Side-chain changes in a minibinder against a DUF1150 family protein

A binder to this site on a DUF1150 family protein from Alphaproteobacteria must satisfy two kinds of chemistry at once. A strand and its nearby loops present backbone groups and nonpolar side chains, while a neighbouring helix mixes nonpolar surface with charges and amides. All structures and effects described here are computed, and none rests on a binding measurement.

Target sequence: MNNAENLTKTHLALPLAYVRRVHSRDLPPQIEVPEGVTDLYAIHGEDGEPLALVGDRKMAFAVARQNDYTPVSVH

Starting binder, 89 residues: SNEIEELLNLISFFKIWFDAAKGTLTVQIGKEKVTVSADKGDDPESEEAALKMVRKLKEKIRERLKDPEFREKAKKAHKEFIELMKKLQ

The binder pairs its first strand with the target's backbone at Leu53 and Gly55, lays its second helix against the target helix, and covers nonpolar loop residues with its third. Mutations are always in the binder. Each mutant is compared with the baseline, the best design up to that point.

Glu45Gln/Leu51Asn/Gln89Asp gives no real change in predicted binding. Loop residue 45 trades its salt bridge with target Lys58 for a backbone hydrogen bond. In the second helix, Asn51 still touches target Gln66 but loses the hydrogen bond to it and the packing on Ala62, while terminal Asp89 only grazes target Arg20. The lost contacts appear dispensable or compensated, and the baseline stands.

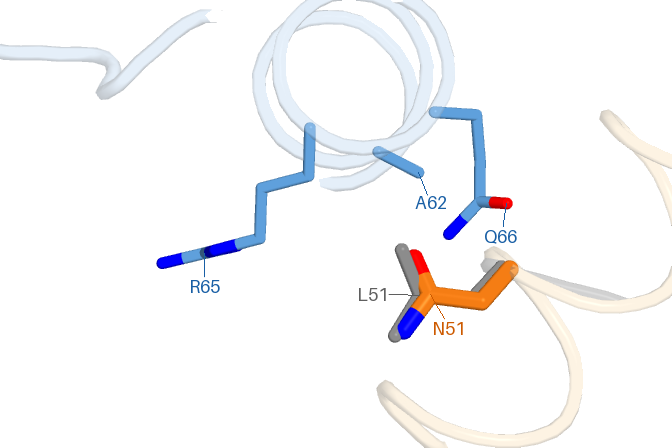
Leu51Asn beside target Ala62, Arg65 and Gln66, with the old side chain gray, the new one orange and target residues blue. In every panel, a dashed line is a polar contact in that particular model; only those that persist from model to model count as bonds in the text.

Once Phe18Val is in the sequence, predicted affinity is higher. The smaller strand residue packs on target Asp56 and Met59, as the ring did. Elsewhere, binder Glu47 gains a salt bridge with target Arg65, and binder Leu51 loses its hydrogen bond to target Gln66. The benefit may therefore be indirect. This mutant becomes the baseline.

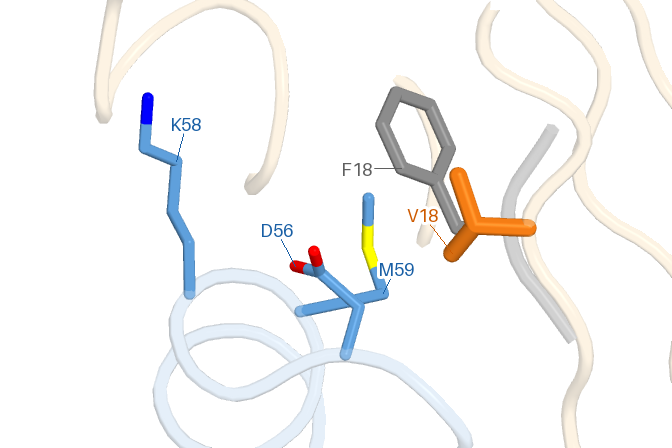
Phe18Val with target Asp56, Lys58 and Met59.

Ala50Leu/Ile82Phe/Leu84Met amounts to a large downgrade in modelled binding, and is rejected. Leu50 reaches target Lys58 as well as Met59, while the third-helix replacements keep their partners, target Pro50, Gln30 and Ile31. Binder Glu45 loses its salt bridge, and binder Val54 leaves target Ala62. The new shapes may disturb the fit, but no single mutation can be blamed.

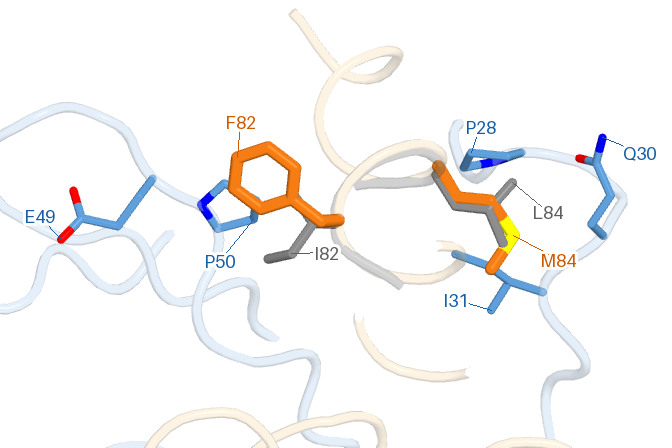
Leu84Met and Ile82Phe with target Pro28, Gln30, Ile31, Glu49 and Pro50.

Phe13Tyr/Val54Ala/Lys58Glu yields a much worse predicted binder, and is discarded. Loop residue Phe13 packed among target Leu51, Ala52, Val63, Asn67 and Tyr69, whereas Tyr13 retains only Asn67. In the second helix, Ala54 loses target Ala62 and Val63, and Glu58 hydrogen-bonds to target Gln66 instead of Asn67. Lost packing and charge reversal could both contribute.

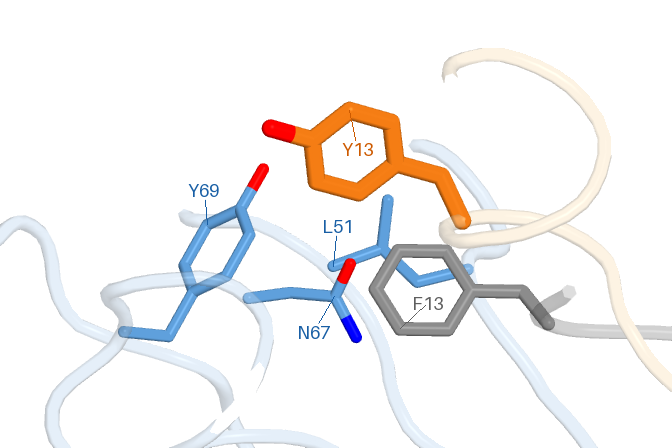
Phe13Tyr near target Leu51, Asn67 and Tyr69, with the old binder laid onto the new pose.

With Ser12Ile/Phe14Gly/Ile82Lys, expected affinity is about the same, so the baseline stays. Ile12 replaces a hydrogen bond to target Asn67 with packing. Gly14 keeps the backbone bond to target Leu53 and adds one to Leu51, suggesting that this loop position works through its main chain. Lys82 still rests on target Pro50, presumably through its hydrocarbon stem.

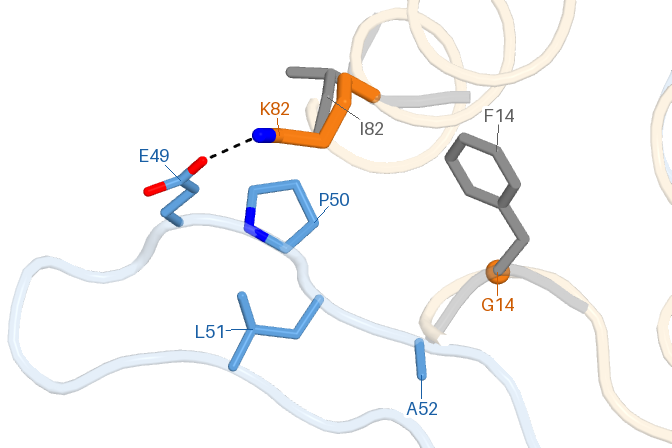
Phe14Gly and Ile82Lys with target Glu49, Pro50, Leu51 and Ala52.

Ser46Asp is a neutral mutation for predicted binding, and is not kept. The loop serine only brushes target Lys58, and the aspartate finds no lasting partner, so its charge apparently goes unused.

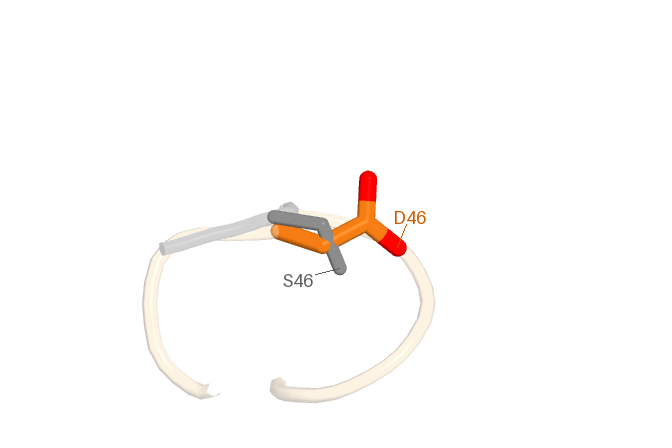
Ser46Asp, with no target residue close enough to draw.

Phe13Pro/Trp17Met/Leu51Phe makes a worse binder in the model, and is dropped. Pro13 keeps only target Val63 and Asn67. On the strand, Met17 holds target Pro34 but loses Leu40 and Gly55, and binder Phe51 shifts from target Ala62 to Arg65 and Gln66. Removing the broad aromatic surfaces at 13 and 17 is a plausible cause.

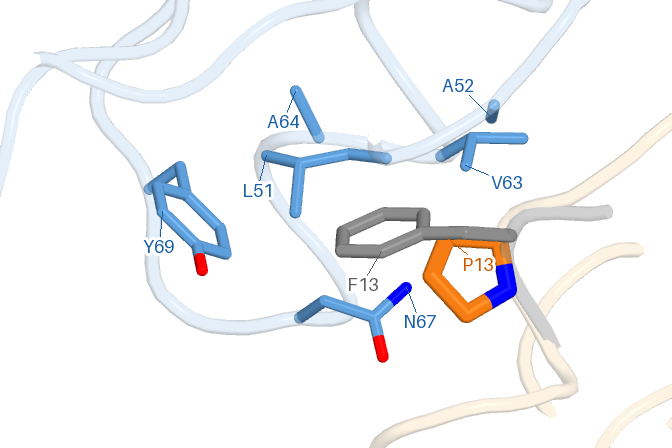
Phe13Pro with target Leu51, Ala52, Val63, Asn67 and Tyr69.

Once Phe81Trp is introduced, computed affinity falls. This third-helix phenylalanine covers target Leu51, Ala52 and Leu53, but tryptophan touches only Leu53. The larger ring probably cannot seat as well on the strand. Binder Leu51 regains its hydrogen bond to target Gln66, but Phe81 stays in the baseline.

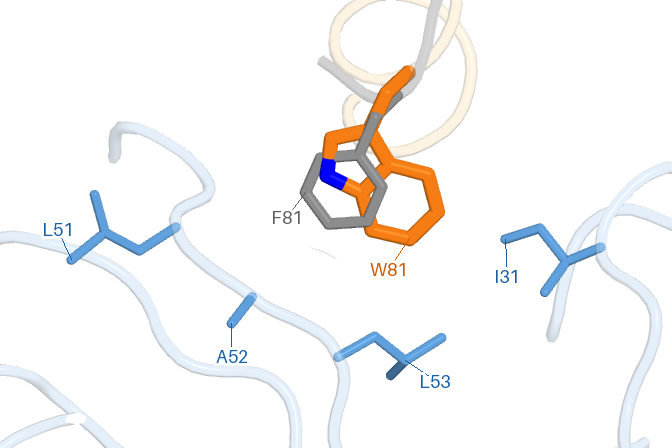
Phe81Trp with target Ile31, Leu51, Ala52 and Leu53.

Ala50Lys is essentially neutral for modelled binding, and is set aside. The longer side chain adds packing on target Lys58 to that on Met59, while binder Glu45 loses its salt bridge to the same lysine. The two effects may cancel; either way, this helix position has room for a long residue.

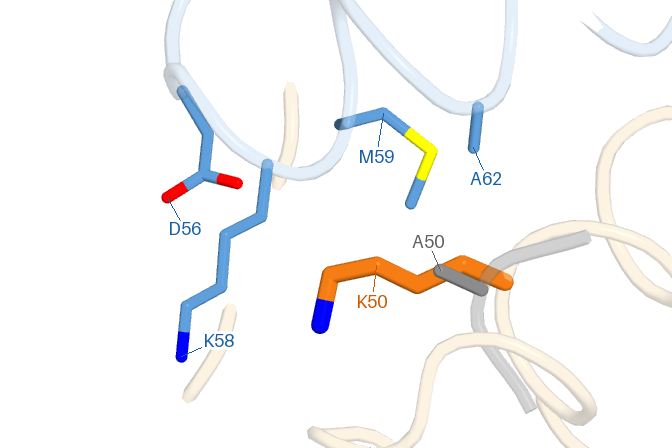
Ala50Lys with target Asp56, Lys58, Met59 and Ala62.

Phe13Ile/Ile82Glu/Met85Leu gives a weaker predicted binder, leaving the baseline in place. Ile13 loses target Ala52 and Tyr69. Glu82 and Leu85 both stay on target Pro50, and Leu85 also keeps Leu53. Reduced coverage at 13 may be responsible, although the new negative charge at 82 cannot be excluded.

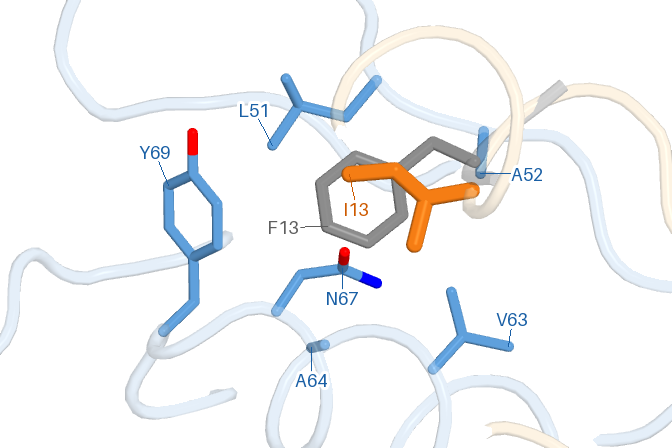
Phe13Ile with target Leu51, Ala52, Val63, Asn67 and Tyr69.

With Phe13Tyr/Phe14Asn/Val18Phe, predicted affinity rises, and all three mutations enter the baseline. Tyr13 touches only target Leu51 and Asn67, Asn14 preserves the backbone bond to target Leu53, and Phe18 adds target Lys58 to Asp56 and Met59. Binder Leu51 recovers its bond to target Gln66 and binder Leu88 reaches target Asp26, though binder Glu45 approaches the like charge of target Asp56. These contacts do not clearly explain the gain. Since it reverses Phe18Val and includes a tyrosine from a rejected mutant, context evidently matters.

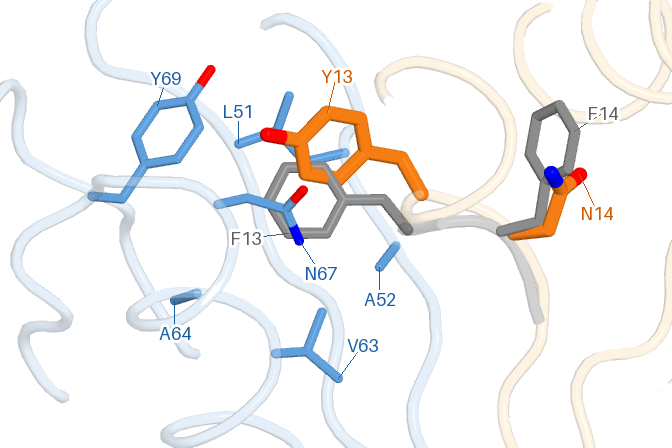
Phe13Tyr and Phe14Asn with target Leu51, Ala52, Val63, Asn67 and Tyr69.

Ile16Ala is a downgrade to expected binding, and is not retained. Alanine keeps the strand's backbone bonds to target Leu53 and Gly55 and still touches target Val54, but no longer reaches Val63. Strand pairing alone seems insufficient here: the branched side chain probably fills nonpolar space between the target's strand and helix.

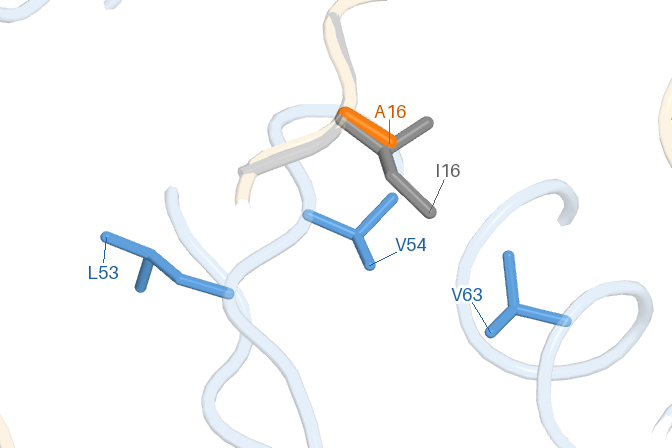
Ile16Ala with target Leu53, Val54 and Val63.

Leu8Ala/Lys15Leu/Ala50Gln produces a better predicted binder and a new baseline. Position 8, in the first helix, has no steady contact before or after. Loop residue Lys15 touched only target Leu53, whereas Leu15 also packs on target Leu40 and Val54, and Gln50 adds target Lys58 to Met59. Binder Ser12 gains a hydrogen bond to the backbone of target Leu51, and the like-charge approach at binder Glu45 disappears. Against this, binder Asn14 loses its backbone bond and binder Trp17 leaves target Leu40. Leucine suits this nonpolar patch, but its contribution is not isolated.

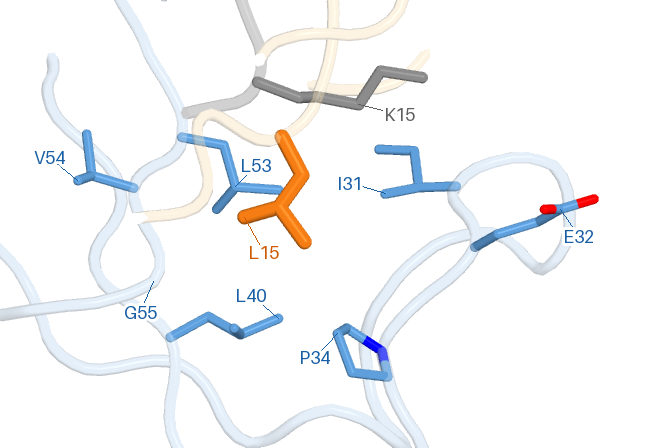
Lys15Leu with target Pro34, Leu40, Leu53, Val54 and Gly55.

After Leu88Ala, modelled affinity is about unchanged, and the baseline holds. Near the end of the third helix, alanine touches target Pro28 instead of Leu27. Binder Met85 takes over Leu27 and binder Lys86 forms a salt bridge with target Glu49, which may offset the smaller side chain and the loss of binder Ser12's hydrogen bond.

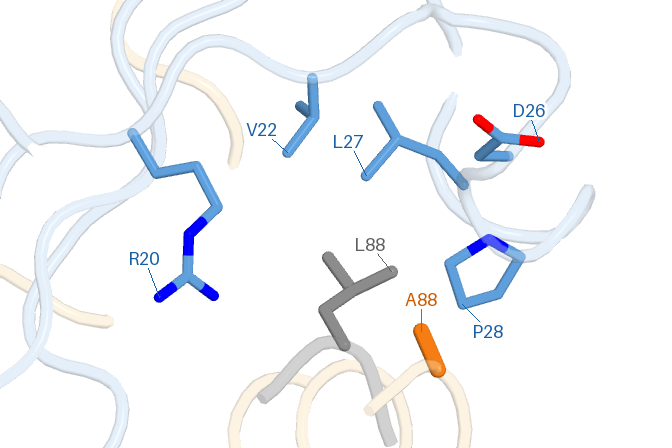
Leu88Ala with target Asp26, Leu27 and Pro28.

Phe18Met/Glu47Gln/Leu88Phe is a large downgrade to predicted binding, and is rejected. Met18 keeps target Met59 but loses Asp56, and uncharged Gln47 gives up the second helix's salt bridge with target Arg65. Phe88 spreads over target Asp26, Leu27 and Pro28, yet binder Leu15 and Trp17 both lose packing. The broader contact at the edge apparently cannot repay these losses.

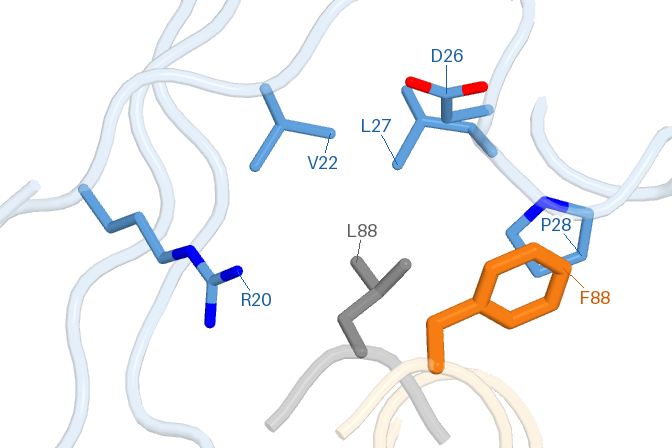
Leu88Phe with target Asp26, Leu27 and Pro28.

Glu45Lys gives a much worse computed binder, and is discarded. The backbone hydrogen bond to target Lys58 survives, but binder Ile11 loses target Val63, binder Leu15 loses target Leu40, and binder Ser12 loses its hydrogen bond. Because glutamine was tolerated here in an earlier combination, repulsion from target Lys58 is a likelier cause than removal of the acid.

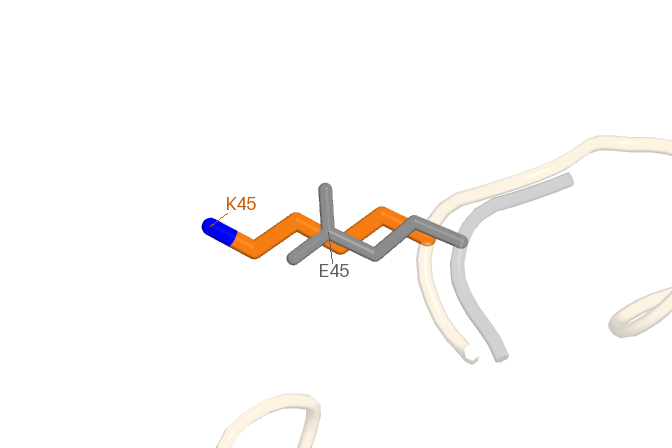
Glu45Lys, with no target residue close enough to draw.

Once Lys58Glu is in the binder, predicted affinity is far lower, so the lysine stays. Its amino group donates a hydrogen bond to target Asn67, whereas the shorter glutamate only skims Gln66 and Asn67. Binder Ile11, Ser12 and Leu15 again lose contacts, and a new bond from binder Tyr13 to target Asn67 does not compensate. A long, positive donor seems to suit this end of the target helix, consistent with the earlier mutant containing Glu58.

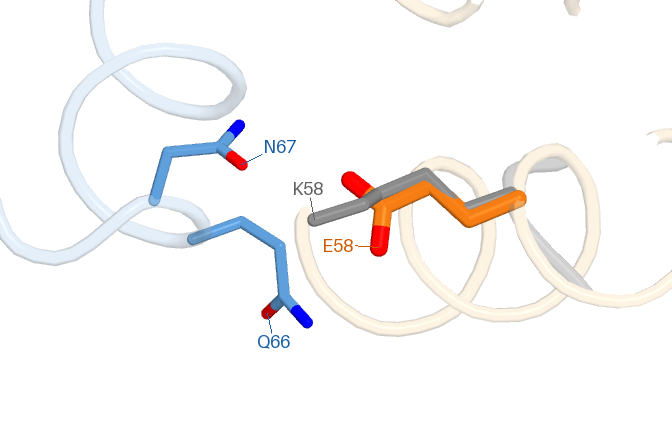
Lys58Glu with target Gln66 and Asn67.

The best design overall carries Leu8Ala/Phe13Tyr/Phe14Asn/Lys15Leu/Ala50Gln, with position 18 back at phenylalanine. It is predicted to bind far better than the start, and its interface is modelled with confidence.

Final binder: SNEIEELANLISYNLIWFDAAKGTLTVQIGKEKVTVSADKGDDPESEEAQLKMVRKLKEKIRERLKDPEFREKAKKAHKEFIELMKKLQ

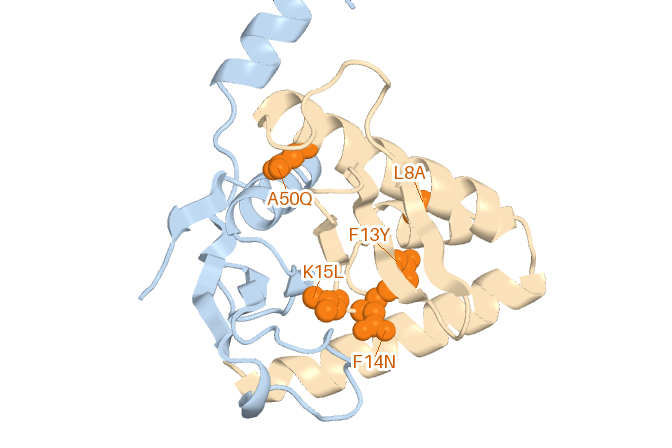
The final complex, with the target pale blue, the binder pale orange and side chains that differ from the start as orange spheres.

The predictions favor a binder strand paired with target Leu53 and Gly55 and supported by nonpolar side chains. Single mutations argue for isoleucine over alanine at binder 16, phenylalanine over tryptophan at 81, and lysine at 58, facing target Asn67. Evidence from combinations points less firmly to binder Leu15 and Trp17 on the patch around target Leu40 and Pro34, binder Val54 against the target helix, and an acid at binder 47 opposite target Arg65. Binder position 18 accepts valine or phenylalanine on target Met59, depending on context, and positions 14, 46, 50 and 88 tolerate some variety. The changes to avoid are a positive charge at binder 45, a negative one at 58, and size changes that cost packing along the target strand and helix.